# Reading a Nanobody Interface on a DsrE Family Protein

The target was a DsrE family protein from a Chloroflexota bacterium, and the binder was a nanobody, numbered here sequentially along its chain. All structures and binding outcomes were computed rather than measured.

Target sequence: MKDSILFLINSQPASPNAARAFESALTLRADGHPITLFLLQDAVLTGLKGEGSQAGMLMGHIQCKGISVYALGEDLAMRGFTQTNLRDGICIADYAQMVDLFETHTRVIGAL

Starting nanobody: EVQLVESGGGLVQAGGSLRLSCVASGIDISRYDMAWYRQPPGNERDWVATISSFGINYADSVKGRFTVSRDNAKNTLYLQMNSLEPEDTATYYCWDFFHQIWGQGTLVTVSS

Co-folded model of the target and the binder:
């Protein structure tokens, strides 16, 4: 069984780091790794409906590629957003769930 | 080996109801965030609903008509679909955010 990989993403949507991280995640997923993206800090903005950066456009296709996406609820709330503002299928999570994800994934890559 | 097996699909008239089941083996569904997706003929998979520790969230197109529940004793996720419309015609899949596997799906056809 291939290693499961958790990507911690904190770069704002326009950052080249965000797009690079998403492309790496897609490549590793295509290679058979279970991939989870966890969006925190300014990266939660990439999860918003209609976010138009390159990273945001990549996020819009992520779900059909079999990658699970979480966004930190505290960071969304501080920026005035809720589940209704998020792209379909993104799951809001808290810090306790983030710790659980650290413990259940073989590798953690981040923060990016 | 983790498996998700969907069932309960069929042919139903518009306005009718169906309940879909997703029986899991190899995991305890009470520990994982779960979702329903659907794939209309000739289209990509669309998110329908997510059940997580933060509650249950639905796509706008199904709010008020579809209900997600689970029975932990039977390790089964349910999707109750009421007031069905022809636009709900699709193959329905359950999804586990951690293991990221798809079952074979169950076909729902809604006739006018």
């Amino acid at each position: 069984m291939k290693d499961s990989i958790l990507f911690l993403i904190n770069s704002q949507p326009a950052s080249p780091n965000a797009a690079r991280a998403f492309e790496s995640a897609l490549t590793l997923r295509a290679d058979g790794h279970p991939i989870t993206l966890f969006l925190l800090q300014d990266a939660v903005l990439t999860g918003l409906k209609g976010e138009g950066s390159q990273a945001g456009m990549l996020m819009g296709h992520i779900q059909c590629k079999g990658i699970s996406v979480y966004a930190l609820g505290e960071d969304l709330a501080m920026r005035g957003f809720t589940q209704t503002n998020l792209r379909d299928g993104i799951c809001i999570a808290d810090y306790a769930q983030m710790v659980d994800l650290f413990e259940t994934h073989t590798r953690v890559i981040g923060a990016l | 080996e983790v498996q998700l097996v969907e069932s309960g699909g069929g042919l139903v008239q518009a306005g009718g109801s169906l309940r879909l089941s997703c029986v899991a083996s190899g995991i305890d569904i009470s520990r994982y965030d779960m979702a329903w997706y659907r794939q209309p003929p000739g289209n990509e998979r669309d998110w329908v609903a997510t059940i997580s520790s933060f509650g249950i969230n639905y796509a706008d197109s199904v709010k008020g008509r579809f209900t997600v529940s689970r029975d932990n004793a039977k390790n089964t996720l349910y999707l109750q679909m009421n007031s069905l419309e022809p636009e709900d015609t699709a193959t329905y899949y359950c999804w586990d955010f951690f293991h990221q596997i798809w079952g074979q799906g169950t076909l729902v056809t809604v006739s006018s």

The starting design lay against the target's strands and neighboring loops and helices. In CDR3, Phe97 packed on target Ser68, Tyr70 and Cys91, while Gln100 hydrogen-bonded to target Ile35 and Ser68. Trp95 rested on target Gly66, and Phe98 on target Thr104 and His105.

Asp33 of CDR1 hydrogen-bonded to target Tyr70 and Gln97. In CDR2, Ser53 also bonded to target Gln97, Phe54 covered target Ala93 and Asp94, and Asn57 met target Gln83. Framework Trp47 lay on target Asp88 and Gly89. Each mutant was built on, and compared with, the best design so far, called the current lead.

## 1. Phe97Tyr/Gln100Met

Phe97 had packed on target Ser68, Tyr70 and Cys91, and Gln100 had hydrogen-bonded to target Ser68 and the Ile35 backbone. Predicted binding seemed weaker than for the starting design, which remained the current lead.

The pose shifted: Tyr97 moved to target Gly66 through Ser68, and Met100 to target Arg29 and Gly32 through Pro34. Despite new contacts elsewhere, Asp33 lost its bond to target Gln97. Neither substitution could be blamed individually.

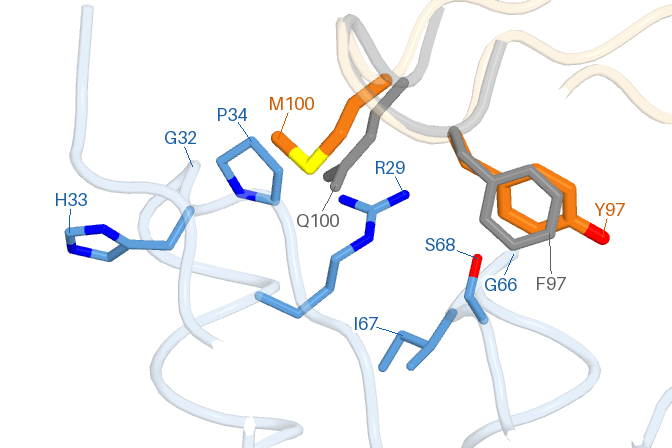
Phe97Tyr/Gln100Met near target Pro34, Gly66 and Ser68, with the old binder laid onto the new pose (old side chains gray, new ones orange, target residues blue). The close-ups each come from a single predicted structure, whose polar contacts are dashed; the discussion ignores those that don't recur across predictions.

## 2. Asn57Phe

Asn57 had both packed on and hydrogen-bonded to target Gln83. The prediction flagged affinity as up, and this mutant became the current lead.

Phe57 kept the packing without the hydrogen bond, and Phe54 gained contact with target Gly73. A broad ring against the glutamine side chain was probably worth more than a polar bond that had to compete with water.

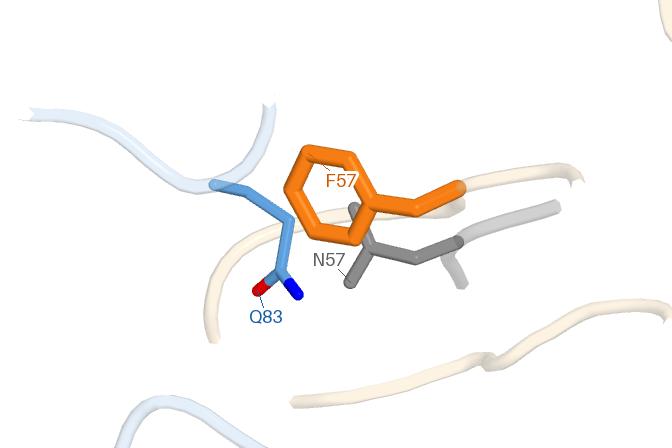
Asn57Phe beside target Gln83.

## 3. Phe54Glu/Gln100Tyr

In the current lead, Phe54 covered target Gly73, Ile92, Ala93 and Asp94, while Gln100 bonded to target Ile35 and Thr36 and packed on Ser68. Modelled binding went down sharply.

The mutant could not be placed with confidence. Glutamate may have suited neither the nonpolar patch nor the acidic target Asp94, and tyrosine may have been too bulky, but the effects were not separable.

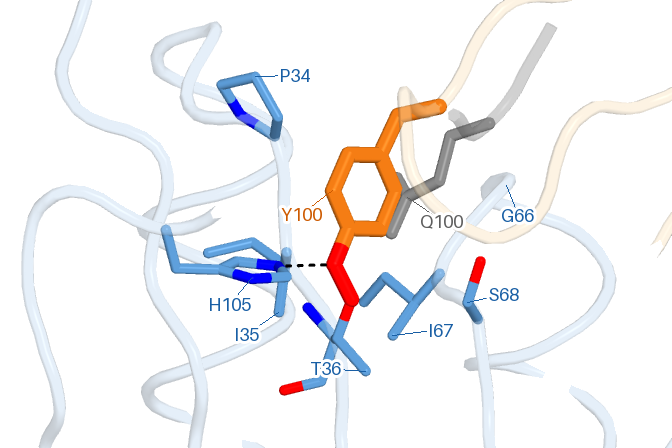
Gln100Tyr near target Pro34, Ile35, Thr36 and Ser68.

## 4. Trp95Tyr

Trp95 had rested on target Gly66. The effect of this mutant, relative to the current lead, was to reduce predicted binding greatly.

Tyr95 hydrogen-bonded to target Ser68 but left Gly66, while Phe54 and Phe97 also lost packing. Glycine leaves its backbone open to a flat ring, and the smaller tyrosine probably could not cover it as tryptophan had.

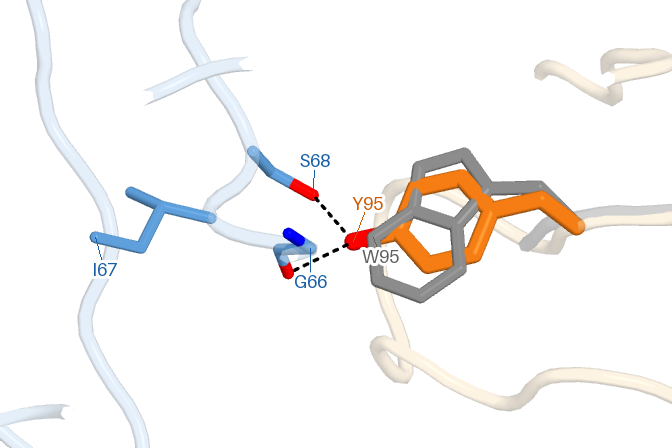
Trp95Tyr near target Gly66, Ile67 and Ser68.

## 5. Phe97Leu

Phe97 had packed on target Ser68, Tyr70 and Cys91, with backbone hydrogen bonds to the first two. Given Phe97Leu, the model expected greatly diminished binding.

Leu97 retained only the backbone bond to target Ser68 and the packing on Cys91. Hydrophobicity alone was apparently insufficient; the ring seemed necessary to span these strand residues.

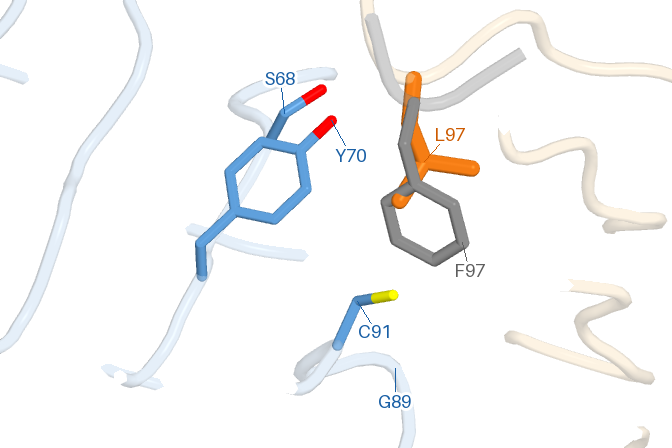
Phe97Leu among target Ser68, Tyr70, Gly89 and Cys91.

## 6. Phe54Trp

Phe54 had lain across target Gly73, Ile92, Ala93 and Asp94. Computed binding strength seemed lower than for the current lead.

Trp54 kept these contacts except for target Asp94. The larger ring reached nothing new and perhaps fitted the patch less neatly.

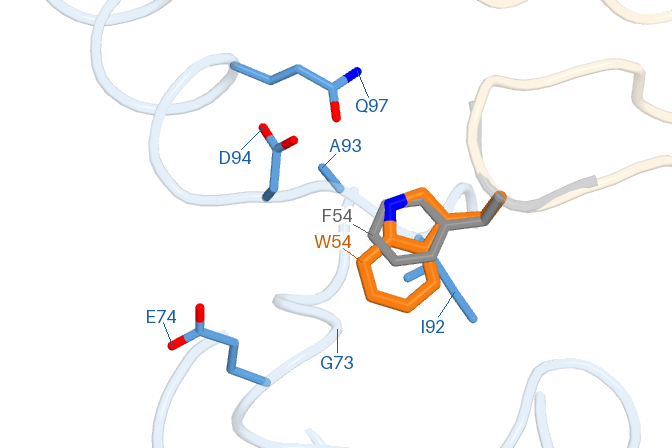
Phe54Trp near target Gly73, Ile92, Ala93 and Asp94.

## 7. Ser52Lys

Ser52, in CDR2, had only grazed target Cys91. Predicted affinity was marked as far down.

No reliable pose emerged. A long, charged side chain probably had too little room beside target Cys91 and Ile92, so a residue with little contact was not necessarily free to change.

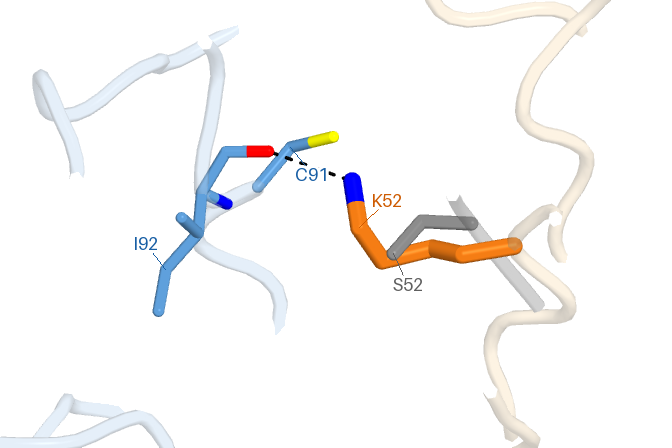
Ser52Lys near target Cys91 and Ile92.

## 8. Asp33Leu/Phe57Gly

Asp33 had packed on target Cys91 and hydrogen-bonded to Gln97, and Phe57 had covered target Gln83. With both replaced, expected binding dropped steeply.

The model found no convincing arrangement. Leucine could not make the side-chain hydrogen bond, and glycine had no side chain to pack, so either loss might have been responsible.

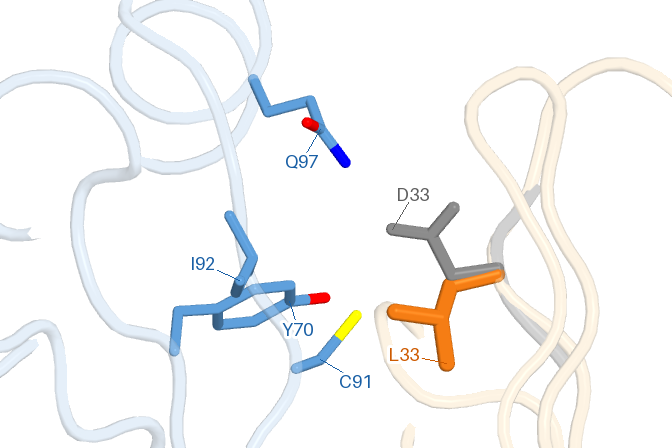
Asp33Leu near target Tyr70, Cys91 and Gln97, with the mutant laid onto the earlier design's pose.

## 9. Phe57Val/Trp95Met

Phe57 had packed on target Gln83, and Trp95 on target Gly66. What the pair did to predicted binding was to reduce it severely.

Val57 still reached target Gln83, but Met95 only brushed target Gly66 and Ser68. Phe97 and Phe98 lost their backbone bonds to target Tyr70, and binder Asp60 approached the like-charged target Asp88. Removing tryptophan was a plausible cause, given Trp95Tyr, though valine may have contributed.

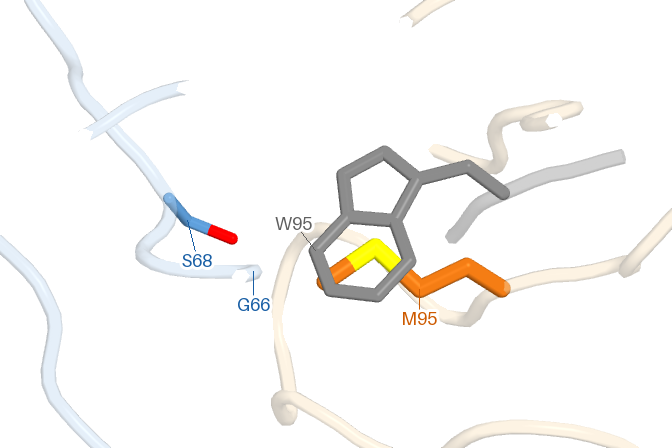
Trp95Met near target Gly66 and Ser68.

## 10. Ile29Leu/Phe97Tyr

Ile29, in CDR1, had made no steady target contact, whereas Phe97 sat on target Ser68, Tyr70 and Cys91. For this mutant the model expected improved binding, and both substitutions entered the current lead.

Tyr97 preserved the packing and backbone bonds and added a hydrogen bond to the backbone of target Gly89. Leu29 still made no steady contact, and Phe54 left target Gly73. The hydroxyl offered the likelier explanation, but it was never tested alone, and the same tyrosine had fared worse alongside Gln100Met.

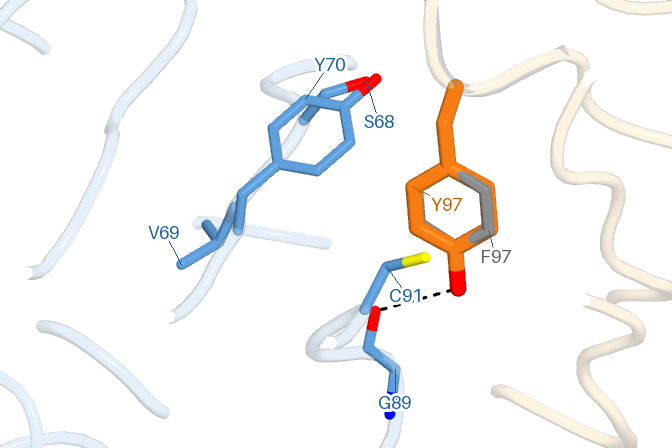
Phe97Tyr among target Ser68, Tyr70, Gly89 and Cys91.

## 11. Trp95Asp

Trp95 still lay on target Gly66. Binding strength in the prediction seemed far lower than for the current lead.

The complex had no dependable pose. Aspartate removed the broad ring and introduced a charge beside an uncharged part of the target, and both changes were probably costly.

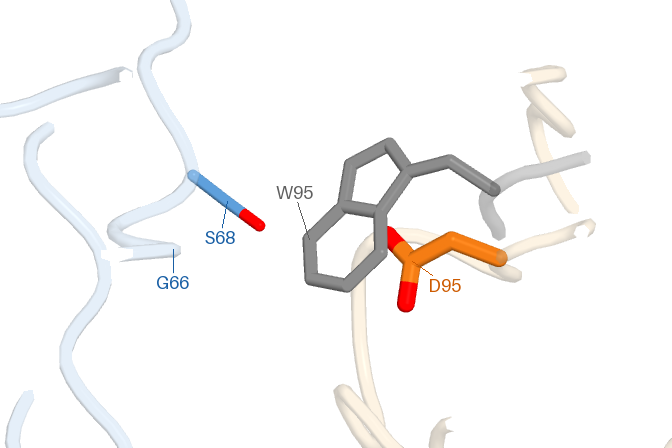
Trp95Asp near target Gly66 and Ser68.

## 12. Phe54Leu

Phe54 now packed on target Ile92 and Ala93. Predicted affinity came out about flat, and the current lead kept phenylalanine.

Leu54 held both contacts and added target Asp94. Elsewhere, gains and losses appeared to balance: Asp33 gained a bond to target Tyr70, for example, while Tyr97 lost one. This patch apparently accepted a moderately sized hydrophobic side chain, aromatic or not.

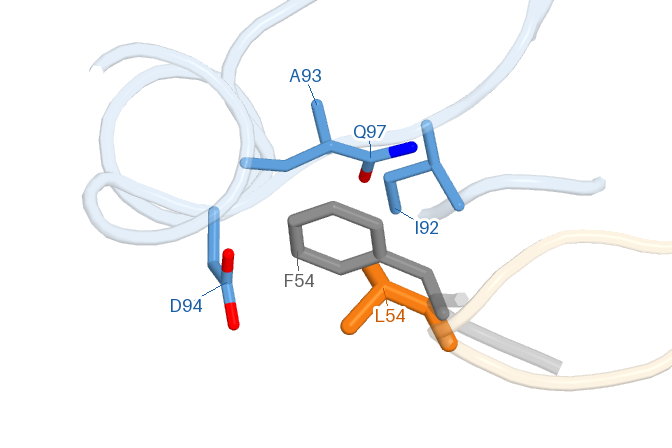
Phe54Leu near target Ile92, Ala93 and Asp94, with the old binder laid onto the new pose.

## 13. Asp33Trp

Asp33 had touched target Cys91 and hydrogen-bonded to Gln97. Computed binding went down by a wide margin.

The mutant's placement was uncertain. Tryptophan removed the carboxylate and probably crowded the site. Together with the earlier leucine mutant, this suggested a preference for a short hydrogen-bond acceptor.

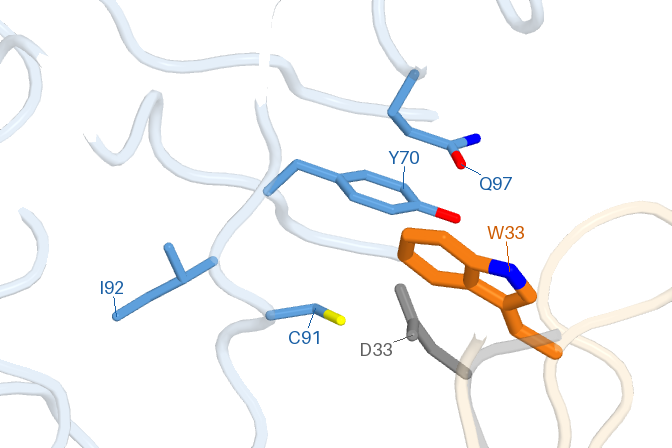
Asp33Trp near target Tyr70, Cys91, Ile92 and Gln97.

## 14. Gln100Leu

Gln100 had hydrogen-bonded to target Thr36 and the Ile35 backbone while packing on Ser68. The effect on modelled binding was to improve it, and this mutant became the current lead.

Leu100 traded those bonds for packing on target Pro34 and Ile35, keeping Ser68. Trp95 gained a hydrogen bond to target Ser68, and framework Trp102 settled on target Gly66. A compact nonpolar side chain probably seated this end of CDR3 better. The earlier methionine and tyrosine, each paired with another substitution, had not been clean tests.

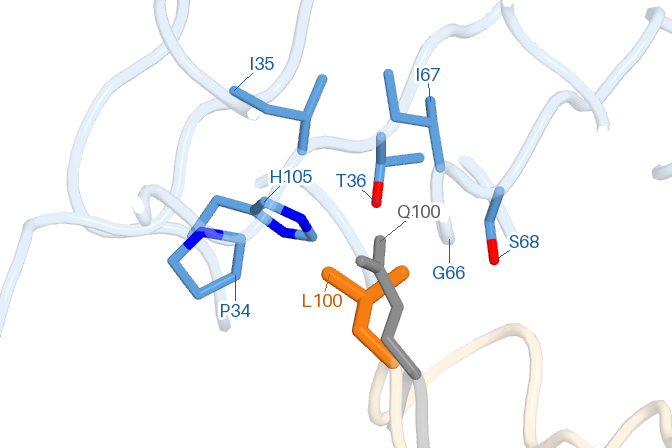
Gln100Leu near target Pro34, Ile35, Thr36 and Ser68.

## 15. Asp96Pro

Asp96, in CDR3, had made only marginal contact with target Ser68. Given proline there, the model expected much weaker binding.

No pose could be trusted, and so slight a contact did not explain the loss. Proline restricts the backbone and lacks an amide hydrogen, so it may have distorted the segment carrying Trp95 and Tyr97.

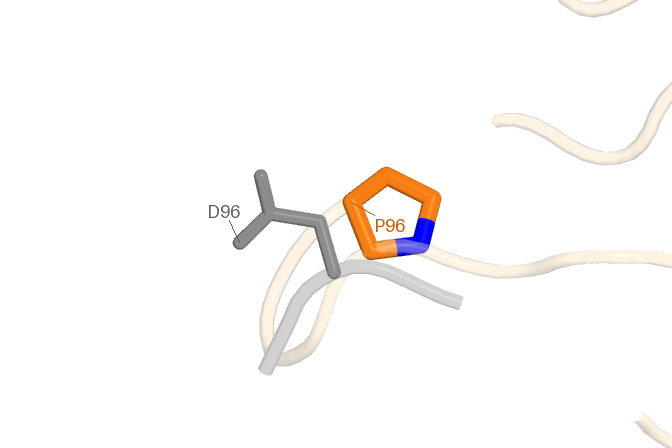
Asp96Pro, with no target residue close enough to be drawn.

## 16. Leu100Ile

Leu100 had packed on target Pro34, Ile35 and Ser68. Predicted binding strength seemed level with the current lead, which retained leucine.

Ile100 kept target Pro34 and Ile35 but not Ser68. Covering those two nonpolar residues apparently mattered more than where the side chain branched.

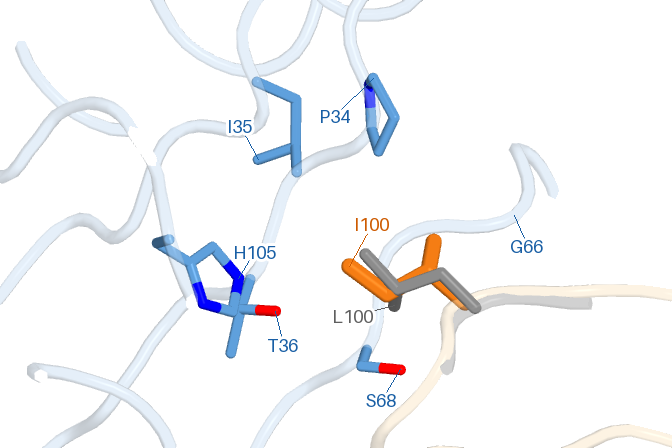
Leu100Ile near target Pro34, Ile35 and Ser68.

## 17. Leu100Glu

The starting point was again Leu100, lying against target Pro34, Ile35 and Ser68. The calculation flagged affinity as down.

Glu100 hydrogen-bonded to target Thr36 and Ser68 but gave up Pro34 and Ile35. Tyr97 lost its packing on target Ser68, and Trp102 left target Gly66. The added bonds probably could not repay the lost packing and the cost of stripping water from a charge.

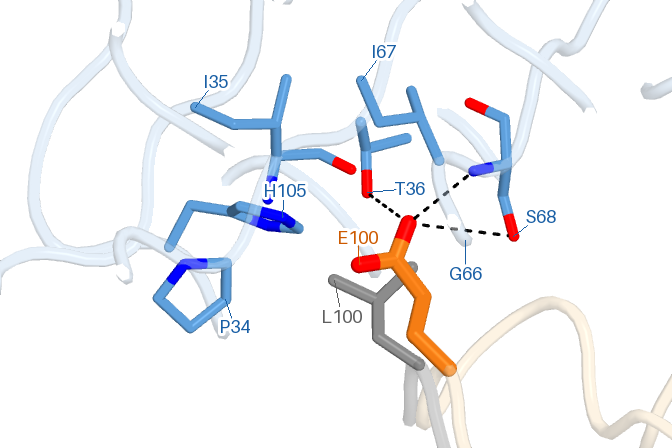
Leu100Glu near target Pro34, Ile35, Thr36 and Ser68.

## 18. Phe54Thr

Phe54 had covered target Ile92 and Ala93. With threonine in its place, expected binding went down.

Thr54 reached only target Ile92, and Tyr97 lost its packing on target Tyr70. Threonine was probably too short and polar for a patch that leucine had covered adequately.

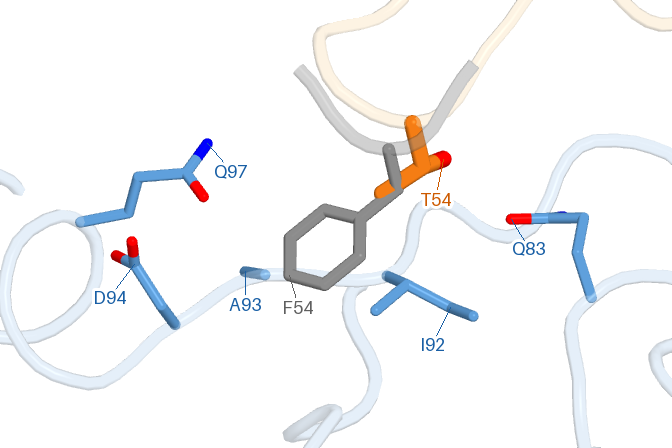
Phe54Thr near target Ile92, Ala93 and Asp94.

## 19. Tyr97Leu

Tyr97 had packed on target Ser68, Tyr70 and Cys91, bonding to the first two through its backbone and to Gly89 through its side chain. This substitution reduced predicted binding drastically and was not kept.

The model could not settle on a pose. Leucine lacked both ring and hydroxyl, and the result agreed with Phe97Leu in pointing to a need for an aromatic residue.

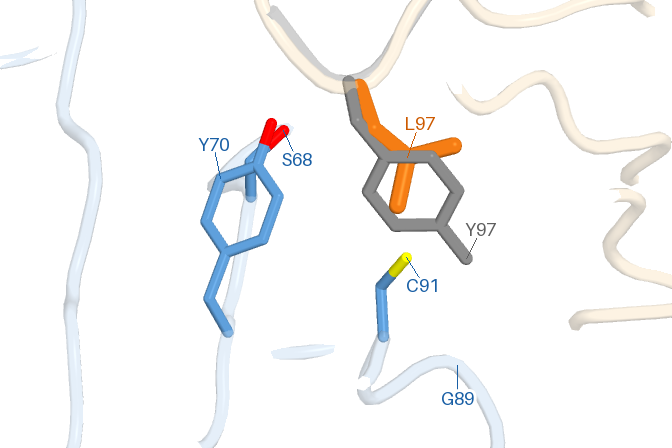
Tyr97Leu near target Ser68, Tyr70, Gly89 and Cys91, with the mutant laid onto the earlier design's pose.

## The final design and the target's preferences

The best design was mutant 14, carrying Ile29Leu/Asn57Phe/Phe97Tyr/Gln100Leu. It was predicted to bind far better than the starting design, with a confidently modelled interface.

Final sequence: EVQLVESGGGLVQAGGSLRLSCVASGIDLSRYDMAWYRQPPGNERDWVATISSFGIFYADSVKGRFTVSRDNAKNTLYLQMNSLEPEDTATYYCWDYFHLIWGQGTLVTVSS

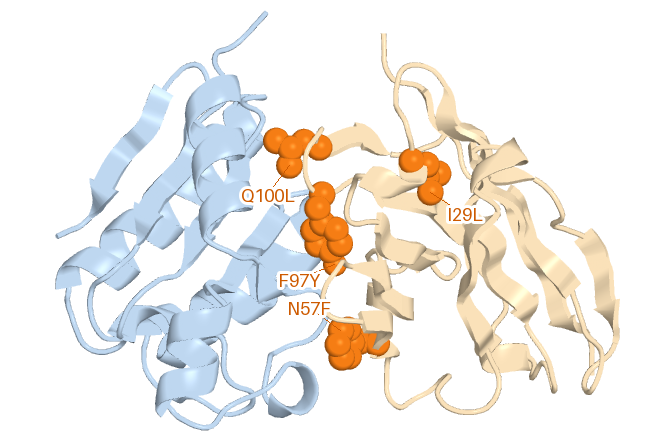
The whole final complex, with the target pale blue, the binder pale orange and the side chains that differ from the start as orange spheres.

The predictions favored an interface centered on the target strands bearing Ser68, Tyr70 and Cys91. There they called for an aromatic residue at binder position 97, with backbone hydrogen bonds to the target and perhaps a tyrosine hydroxyl reaching target Gly89. They also favored tryptophan at binder position 95, over target Gly66, and aspartate at 33, facing target Gln97.

Around this core, they preferred nonpolar packing: leucine or isoleucine at binder position 100 against target Pro34 and Ile35, phenylalanine or leucine at 54 against target Ile92 and Ala93, and phenylalanine at 57 against target Gln83. Binder Glu44, Trp47, Phe98 and Trp102 also made contacts, but were never varied.

The predictions argued against smaller residues at binder position 95, leucine at 97, bulk at 33, lysine at 52, proline at 96, glutamate at 100, and either tryptophan or threonine at 54. In these models, a hydrogen bond gained at the expense of good packing was generally a poor trade.